Interviewer: An isoleucine sits on one of the target's helices, a hydrophobic side chain with polar ones nearby. The target is a helix-turn-helix transcriptional regulator from Bacteroidales: MALKIREVAKSKGMTMAEIAEKLGINPITLSQSLNGNPTLSRLTEVANVLEVDVSELFVQAKAEEKEVHGCLFIDGKSVVVNNKDELLSLAESLEKE

The starting minibinder is: SNPINFIKKNFDNEEKMPETIAVLFHMLRDALRAGDKRAIREAVNAARAYLLWHAEEFAEEMSEKDIAALRSGEPKRVLRVLEKLAKKRGIPL

A model of the two together, with the target as the first chain:
């Protein structure tokens, strides 16, 4: 399970030093604990400081990628799309026309 | 002054990045010259903490081999990564 803590901290406008200060530890210690296998307790502390749910610290699985499949009628013809890339390609071909 | 305190105070200070890299290098180099195992571990830990957190900032200068060196924690390999990064960035040592 991959972490994106730096990205979340950046989006919240917080630096490593600021997070560490709120936790009462130095930034070297905090960074080290996050580089390995951080405990759930440590991740929960960081999430609380960043005001996010702990789940937001993890890189989301492909499940956040929306499944796209369907059939569209364009000019009276059915067009089948089975993924996001096919939908985008269809849209691009329509713009060219 | 205390190199650990300098690194802590400037952990996120982009303007002090060159000085922080130099401090990390000399801290580890001096510890290695002294053969001080505790000082070596402290210096390696500080270098790893800084460089891995900021890895995206150094993406053009650090290879996968350099990242592996940092993760291994082997002191001489970590020192070579610091030296390489300083050289590529024109940081005087």
């Amino acid at each position: 399970m991959a972490l994106k803590i730096r990205e979340v901290a950046k989006s919240k406008g917080m630096t490593m030093a600021e997070i560490a200060e709120k936790l009462g530890i130095n930034p070297i210690t905090l960074s080290q604990s996050l580089n390995g296998n951080p405990t759930l307790s440590r991740l929960t502390e960081v999430a609380n400081v960043l005001e996010v749910d702990v789940s937001e610290l993890f890189v989301q699985a492909k499940a956040e990628e929306k499944e796209v499949h369907g059939c569209l009628f364009i000019d009276g013809k059915s067009v089948v799309v089975n993924n996001k890339d096919e939908l985008l390609s269809l849209a691009e071909s329509l713009e060219k026309e | 002054s205390n190199p650990i305190n300098f690194i802590k105070k400037n952990f996120d200070n982009e303007e002090k990045m060159p000085e922080t890299i130099a401090v990390l290098f000399h801290m580890l180099r001096d510890a290695l010259r002294a053969g001080d195992k505790r000082a070596i571990r402290e210096a390696v830990n500080a270098a790893r903490a800084y460089l891995l957190w900021h890895a995206e900032e150094f993406a053009e200068e650090m290879s996968e081999k350099d990242i592996a060196a940092l993760r291994s924690g082997e002191p001489k390999r970590v020192l070579r990564v610091l030296e390489k990064l300083a050289k590529k960035r024109g940081i005087p040592l």

How do they meet?

Designer: The binder's first and third helices flank that residue, target Ile28, while the third also reaches target Arg6. All structures and binding effects here are computed predictions, not laboratory measurements.

Interviewer: What about the binder substitution p.Glu56Asp? Glu56 forms a salt bridge with target Arg6.

Designer: The modelled interaction is essentially unchanged. Aspartate keeps the bridge, so a shorter acid seems adequate. The starting sequence remains the working design.

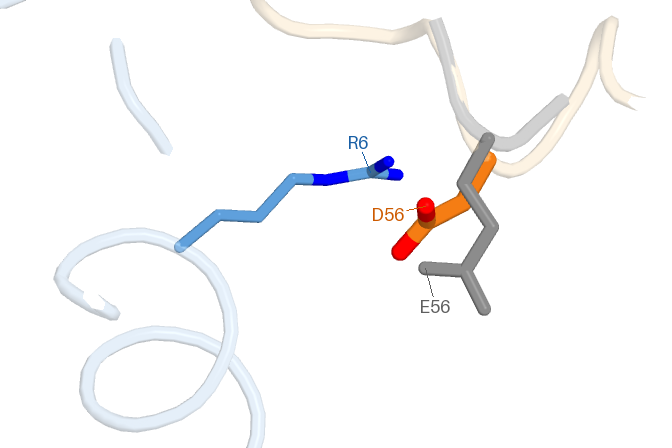
The p.Glu56Asp substitution beside target Arg6, with the old side chain gray, the new one orange and target residues blue. In every panel, a dashed line is a polar contact in that particular model; the description keeps to bonds found in a majority of the models.

Interviewer: And p.Ala46Lys, where the alanine grazes target Ile28?

Designer: It underperforms badly in silico, with no reliable binding pose. A long, charged side chain probably fits poorly beside that hydrophobic residue.

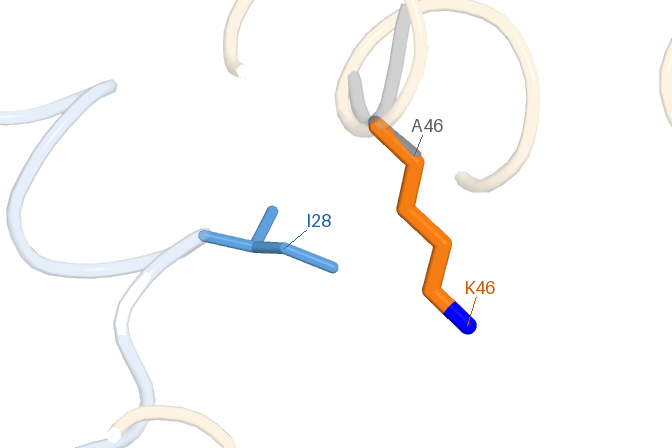
The p.Ala46Lys variant laid onto the earlier pose, near target Ile28.

Interviewer: Ile4, in the first helix, rests against target Ile28. What does p.Ile4Leu do?

Designer: The modelled interaction gets stronger, and this becomes the working design. Yet leucine only brushes Ile28, and binder Asn45 loses its hydrogen bond to target Gln32. The contacts don't explain the gain.

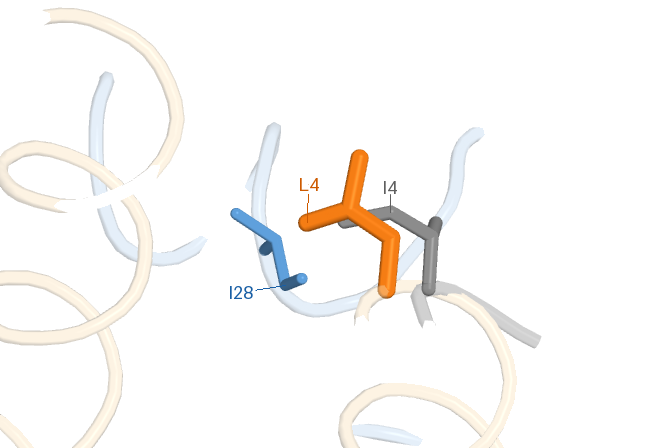
The p.Ile4Leu substitution beside target Ile28.

Interviewer: Take p.Lys8Glu + p.Trp53Gln. Lys8 lies against target Asn26, Pro27 and Ile28. Trp53 covers target Ile5, Arg6 and Met16, with a backbone hydrogen bond to Arg6.

Designer: The modelled interaction gets much weaker, and no dependable pose emerges. Either the charge reversal or the loss of the large ring could be responsible.

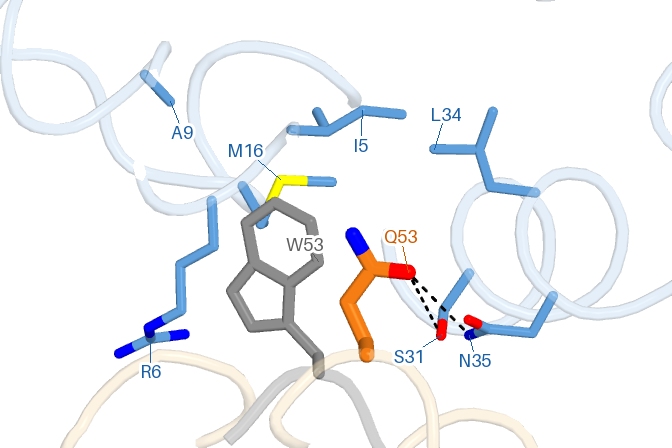
The p.Trp53Gln substitution among target residues including Ile5, Arg6 and Met16.

Interviewer: How about p.Trp53Phe + p.Glu56Asp, changing that same tryptophan and the acid paired with target Arg6?

Designer: This variant underperforms heavily in silico and has no convincing pose. Since p.Glu56Asp alone is neutral in the starting design, suspicion falls on phenylalanine, which may be too small to replace tryptophan.

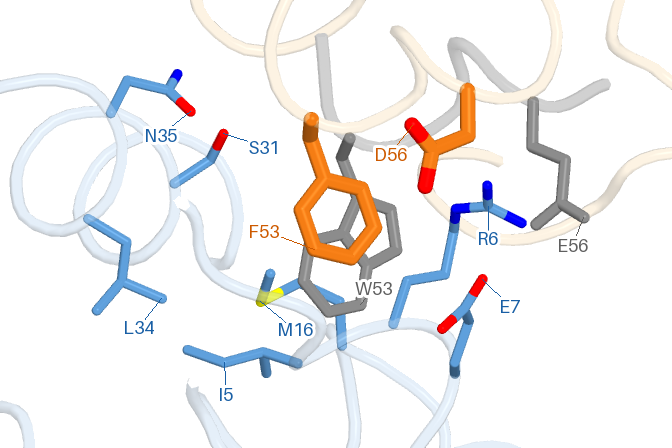
The p.Trp53Phe + p.Glu56Asp substitutions near target Ile5, Arg6 and Met16.

Interviewer: Loop residue Asp12 touches target Thr15 and Met16 and hydrogen-bonds to the backbone of Met16 and Ala17. Asn45 leans on target Gln32. What comes of p.Asp12Ile + p.Asn45Ile?

Designer: A far weaker modelled interaction, without a trustworthy pose. Isoleucine's side chain cannot hydrogen-bond, which may matter, but the two substitutions can't be separated.

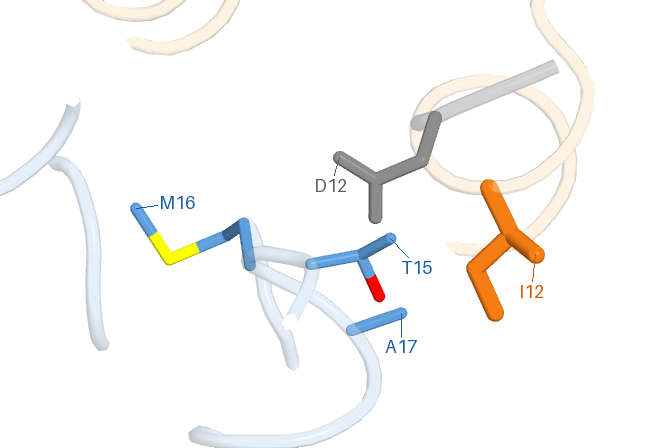
The p.Asp12Ile substitution laid onto the earlier pose, near target Thr15, Met16 and Ala17.

Interviewer: Ala49 sits against target Ile28, and its backbone hydrogen-bonds to target Ser31. What about p.Ala49Pro?

Designer: It underperforms in silico. Proline keeps the hydrogen bond but rests on Ser31 and Gln32 instead of Ile28, and binder Asn45 comes away from Gln32. The ring may crowd this spot or strain the third helix.

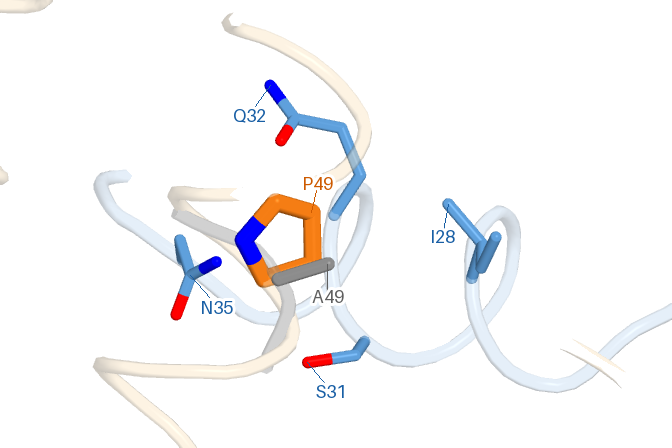
The p.Ala49Pro substitution with target Ile28, Ser31, Gln32 and Asn35.

Interviewer: And p.Asp12Asn alone, at the residue bonded to the backbone of target Met16 and Ala17?

Designer: The modelled interaction gets much weaker, leaving no credible pose. Asparagine is nearly the same size, so charge probably matters. Those target residues begin a helix, where free backbone NH groups suit a carboxylate. Isoleucine lacks that charge too.

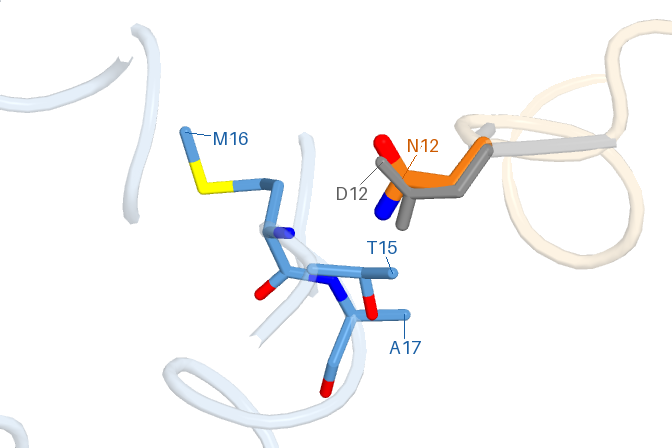
The p.Asp12Asn variant laid onto the earlier pose, near target Thr15, Met16 and Ala17.

Interviewer: In p.Arg29Lys + p.His54Asn, Arg29 has no lasting target contact and His54 just reaches target Arg6. How does it fare?

Designer: The variant underperforms in silico. Lys29 stays off the target, while Asn54 gains a hydrogen bond to Arg6. These contacts don't account for the decline, and either substitution could cause it.

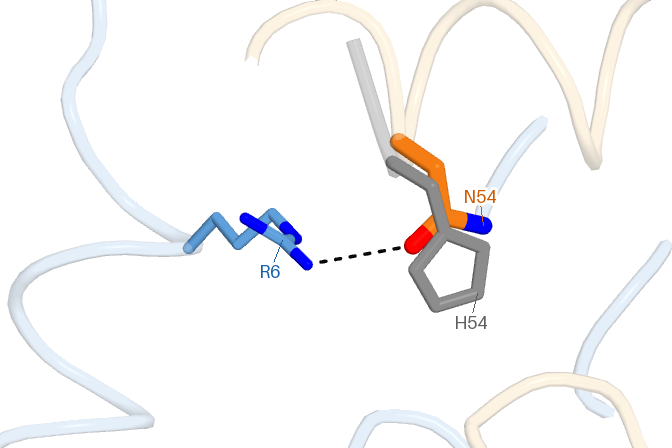
The p.His54Asn substitution beside target Arg6.

Interviewer: What does p.Ala49Gln do to the alanine beside target Ile28 and Ser31?

Designer: The modelled interaction gets weaker. Glutamine keeps those contacts and adds hydrogen bonds to target Ser31, Asn35 and the backbone of Gln32. Binder Asn45 regains its hydrogen bond to Gln32 but stops packing against it, and binder Ile7 leaves Ile28. Extra bulk may be pushing the neighbours out of place.

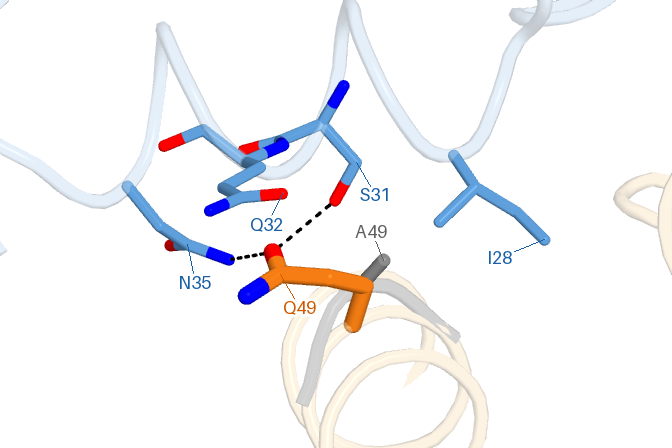
The p.Ala49Gln substitution with target Ile28, Ser31, Gln32 and Asn35.

Interviewer: Consider p.Lys16Ala + p.Arg48Met. Binder Lys16 makes no consistent target contact, and Arg48 skims target Asn35.

Designer: It outperforms by a wide margin in silico and becomes the working design. Ala16 stays clear of the target, and Met48 lightly touches Gln32 and Asn35. Binder Asn45 recovers its hydrogen bond to Gln32, which Ala49 now also contacts. Shedding positive charge may let the third helix settle better, though neither substitution can claim the credit alone.

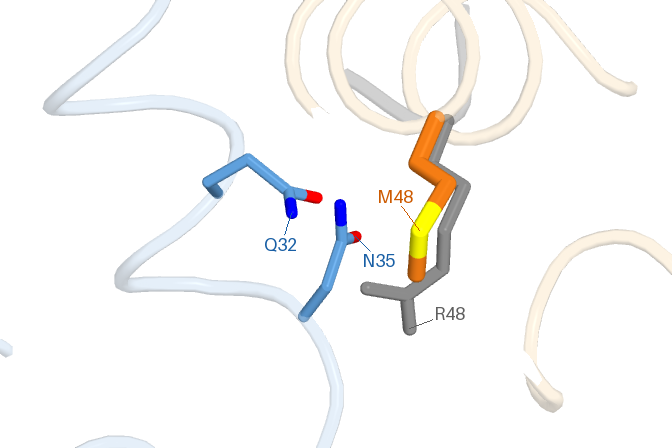
The p.Arg48Met substitution near target Gln32 and Asn35.

Interviewer: With Ala49 now against target Ile28 and Gln32, and still bonded to Ser31, what about p.Ala49Tyr?

Designer: The modelled interaction gets far weaker. Tyrosine keeps the backbone bond and lies on Ser31, Gln32 and Asn35, away from Ile28. Binder Arg71 gains a hydrogen bond to Asn35, but Lys8 loses Ile28, Leu52 loses Asn35, and Asn45 loses its bond to Gln32. As with proline and glutamine, the space seems best suited to alanine.

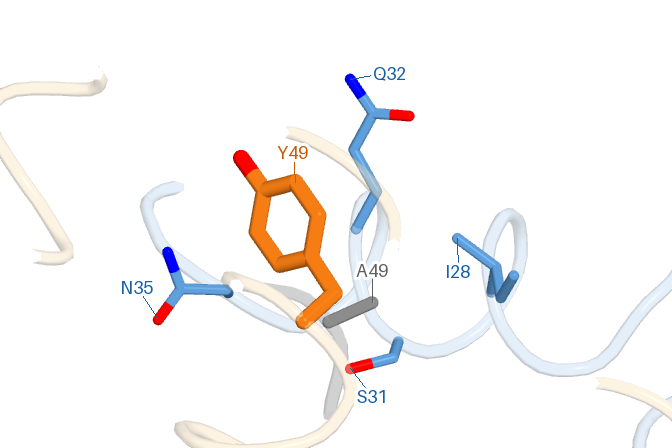
The p.Ala49Tyr substitution with target Ile28, Ser31, Gln32 and Asn35.

Interviewer: And p.Lys8Asn, where lysine runs along target Asn26, Pro27 and Ile28?

Designer: This one outperforms in silico and is carried forward as the working design. Asparagine preserves those contacts and adds a hydrogen bond to the Ile28 backbone, while binder Trp53 now reaches target Ala9. The short amide seems well placed to meet the main chain.

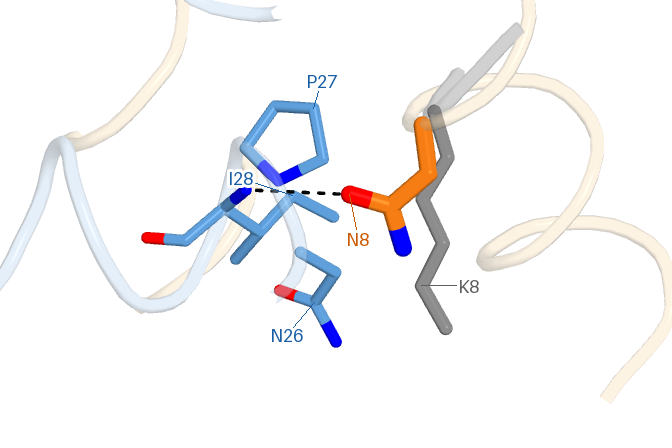
The p.Lys8Asn substitution with target Asn26, Pro27 and Ile28.

Interviewer: What about p.Trp53Leu + p.Glu57Trp? Trp53 spans target Ile5, Arg6, Ala9 and Met16, and Glu57 forms a salt bridge with Arg6.

Designer: It underperforms severely in silico. Leu53 touches only Met16 and Ser31, without the backbone bond to Arg6, and Trp57 lies against Arg6 with no charge to offer. Binder Phe11 also loses Met16, and Asn45 its bond to Gln32. Poorer filling and the missing bridge may both contribute.

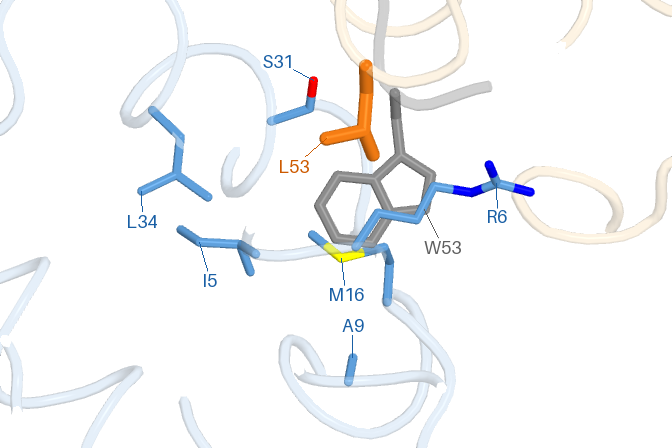
The p.Trp53Leu substitution among target residues including Ile5, Arg6, Ala9 and Met16.

Interviewer: Then p.Asn45Leu + p.Trp53Gln, replacing target Gln32's hydrogen-bond partner and the tryptophan over that same patch?

Designer: Here the modelled interaction gets much weaker. Leu45 hardly reaches Gln32. Gln53 keeps the backbone bond to Arg6, touches Met16 and Ser31, and hydrogen-bonds to Asn35, but leaves Ile5 and Ala9 uncovered. Polar contacts apparently can't replace the ring, although the change at position 45 may share the blame.

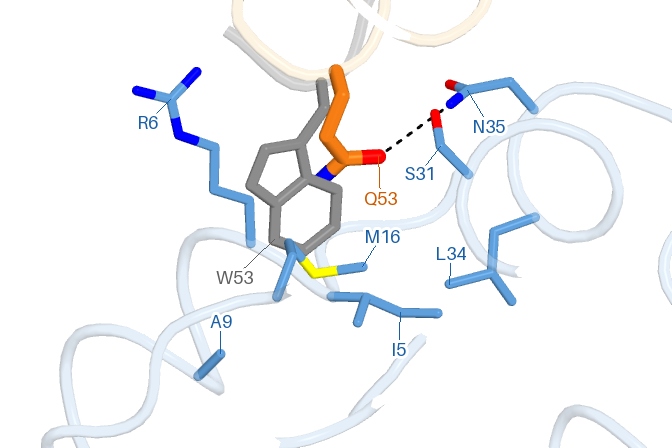
The p.Trp53Gln substitution among target residues including Ile5, Ala9, Met16 and Asn35.

Interviewer: In p.Phe11Leu + p.Met48Gln, loop residue Phe11 contacts target Met16, Pro27, Ile28 and Ser31, and Met48 brushes Gln32 and Asn35. What happens?

Designer: The variant underperforms sharply in silico. Leu11 keeps all but Ser31, and Gln48 hydrogen-bonds to Gln32. Elsewhere in the binder, Asn45 stops packing against Gln32, Trp53 loses Ala9, and Glu56 loses its bridge to Arg6. Either substitution might shift how the binder sits.

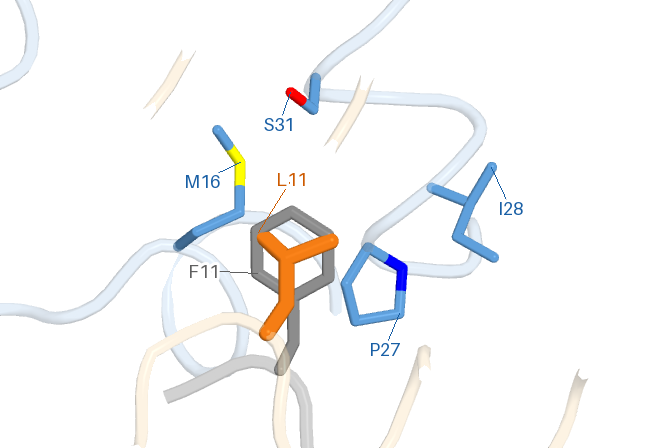
The p.Phe11Leu substitution with target Met16, Pro27, Ile28 and Ser31.

Interviewer: Which design is best overall?

Designer: The one carrying p.Ile4Leu + p.Lys8Asn + p.Lys16Ala + p.Arg48Met. It far outperforms the start in silico, with a confidently predicted interface. Its sequence is: SNPLNFINKNFDNEEAMPETIAVLFHMLRDALRAGDKRAIREAVNAAMAYLLWHAEEFAEEMSEKDIAALRSGEPKRVLRVLEKLAKKRGIPL

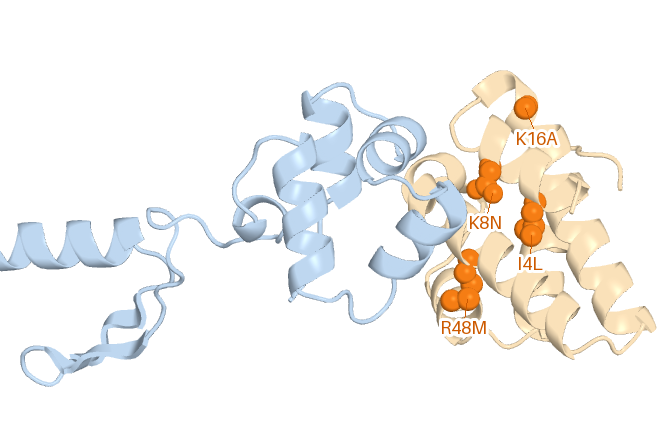
The final complex, with the target pale blue, the binder pale orange and side chains that differ from the start as orange spheres.

Interviewer: So what does this target want from a binder?

Designer: The predictions favor surrounding target Ile28 with binder Ile7, Phe11 and a small Ala49, while Asn8 bonds to its backbone. They favor a negatively charged Asp12 at the backbone of target Met16 and Ala17. They also appear to favor the large Trp53 over target Ile5, Arg6, Ala9 and Met16, though it only ever changes alongside another residue.

Acids at binder positions 56 and 57 pair with target Arg6, Asn45 bonds to target Gln32, and Leu52 rests on target Asn35. Leu4 helps for unclear reasons, and Ala16 and Met48 are supported as a pair.

The predictions argue against lysine at binder position 46, proline or bulk at 49, a neutral residue at 12 and, less certainly, a smaller side chain at 53. An added hydrogen bond is no guarantee of improvement, especially when neighbouring contacts give way.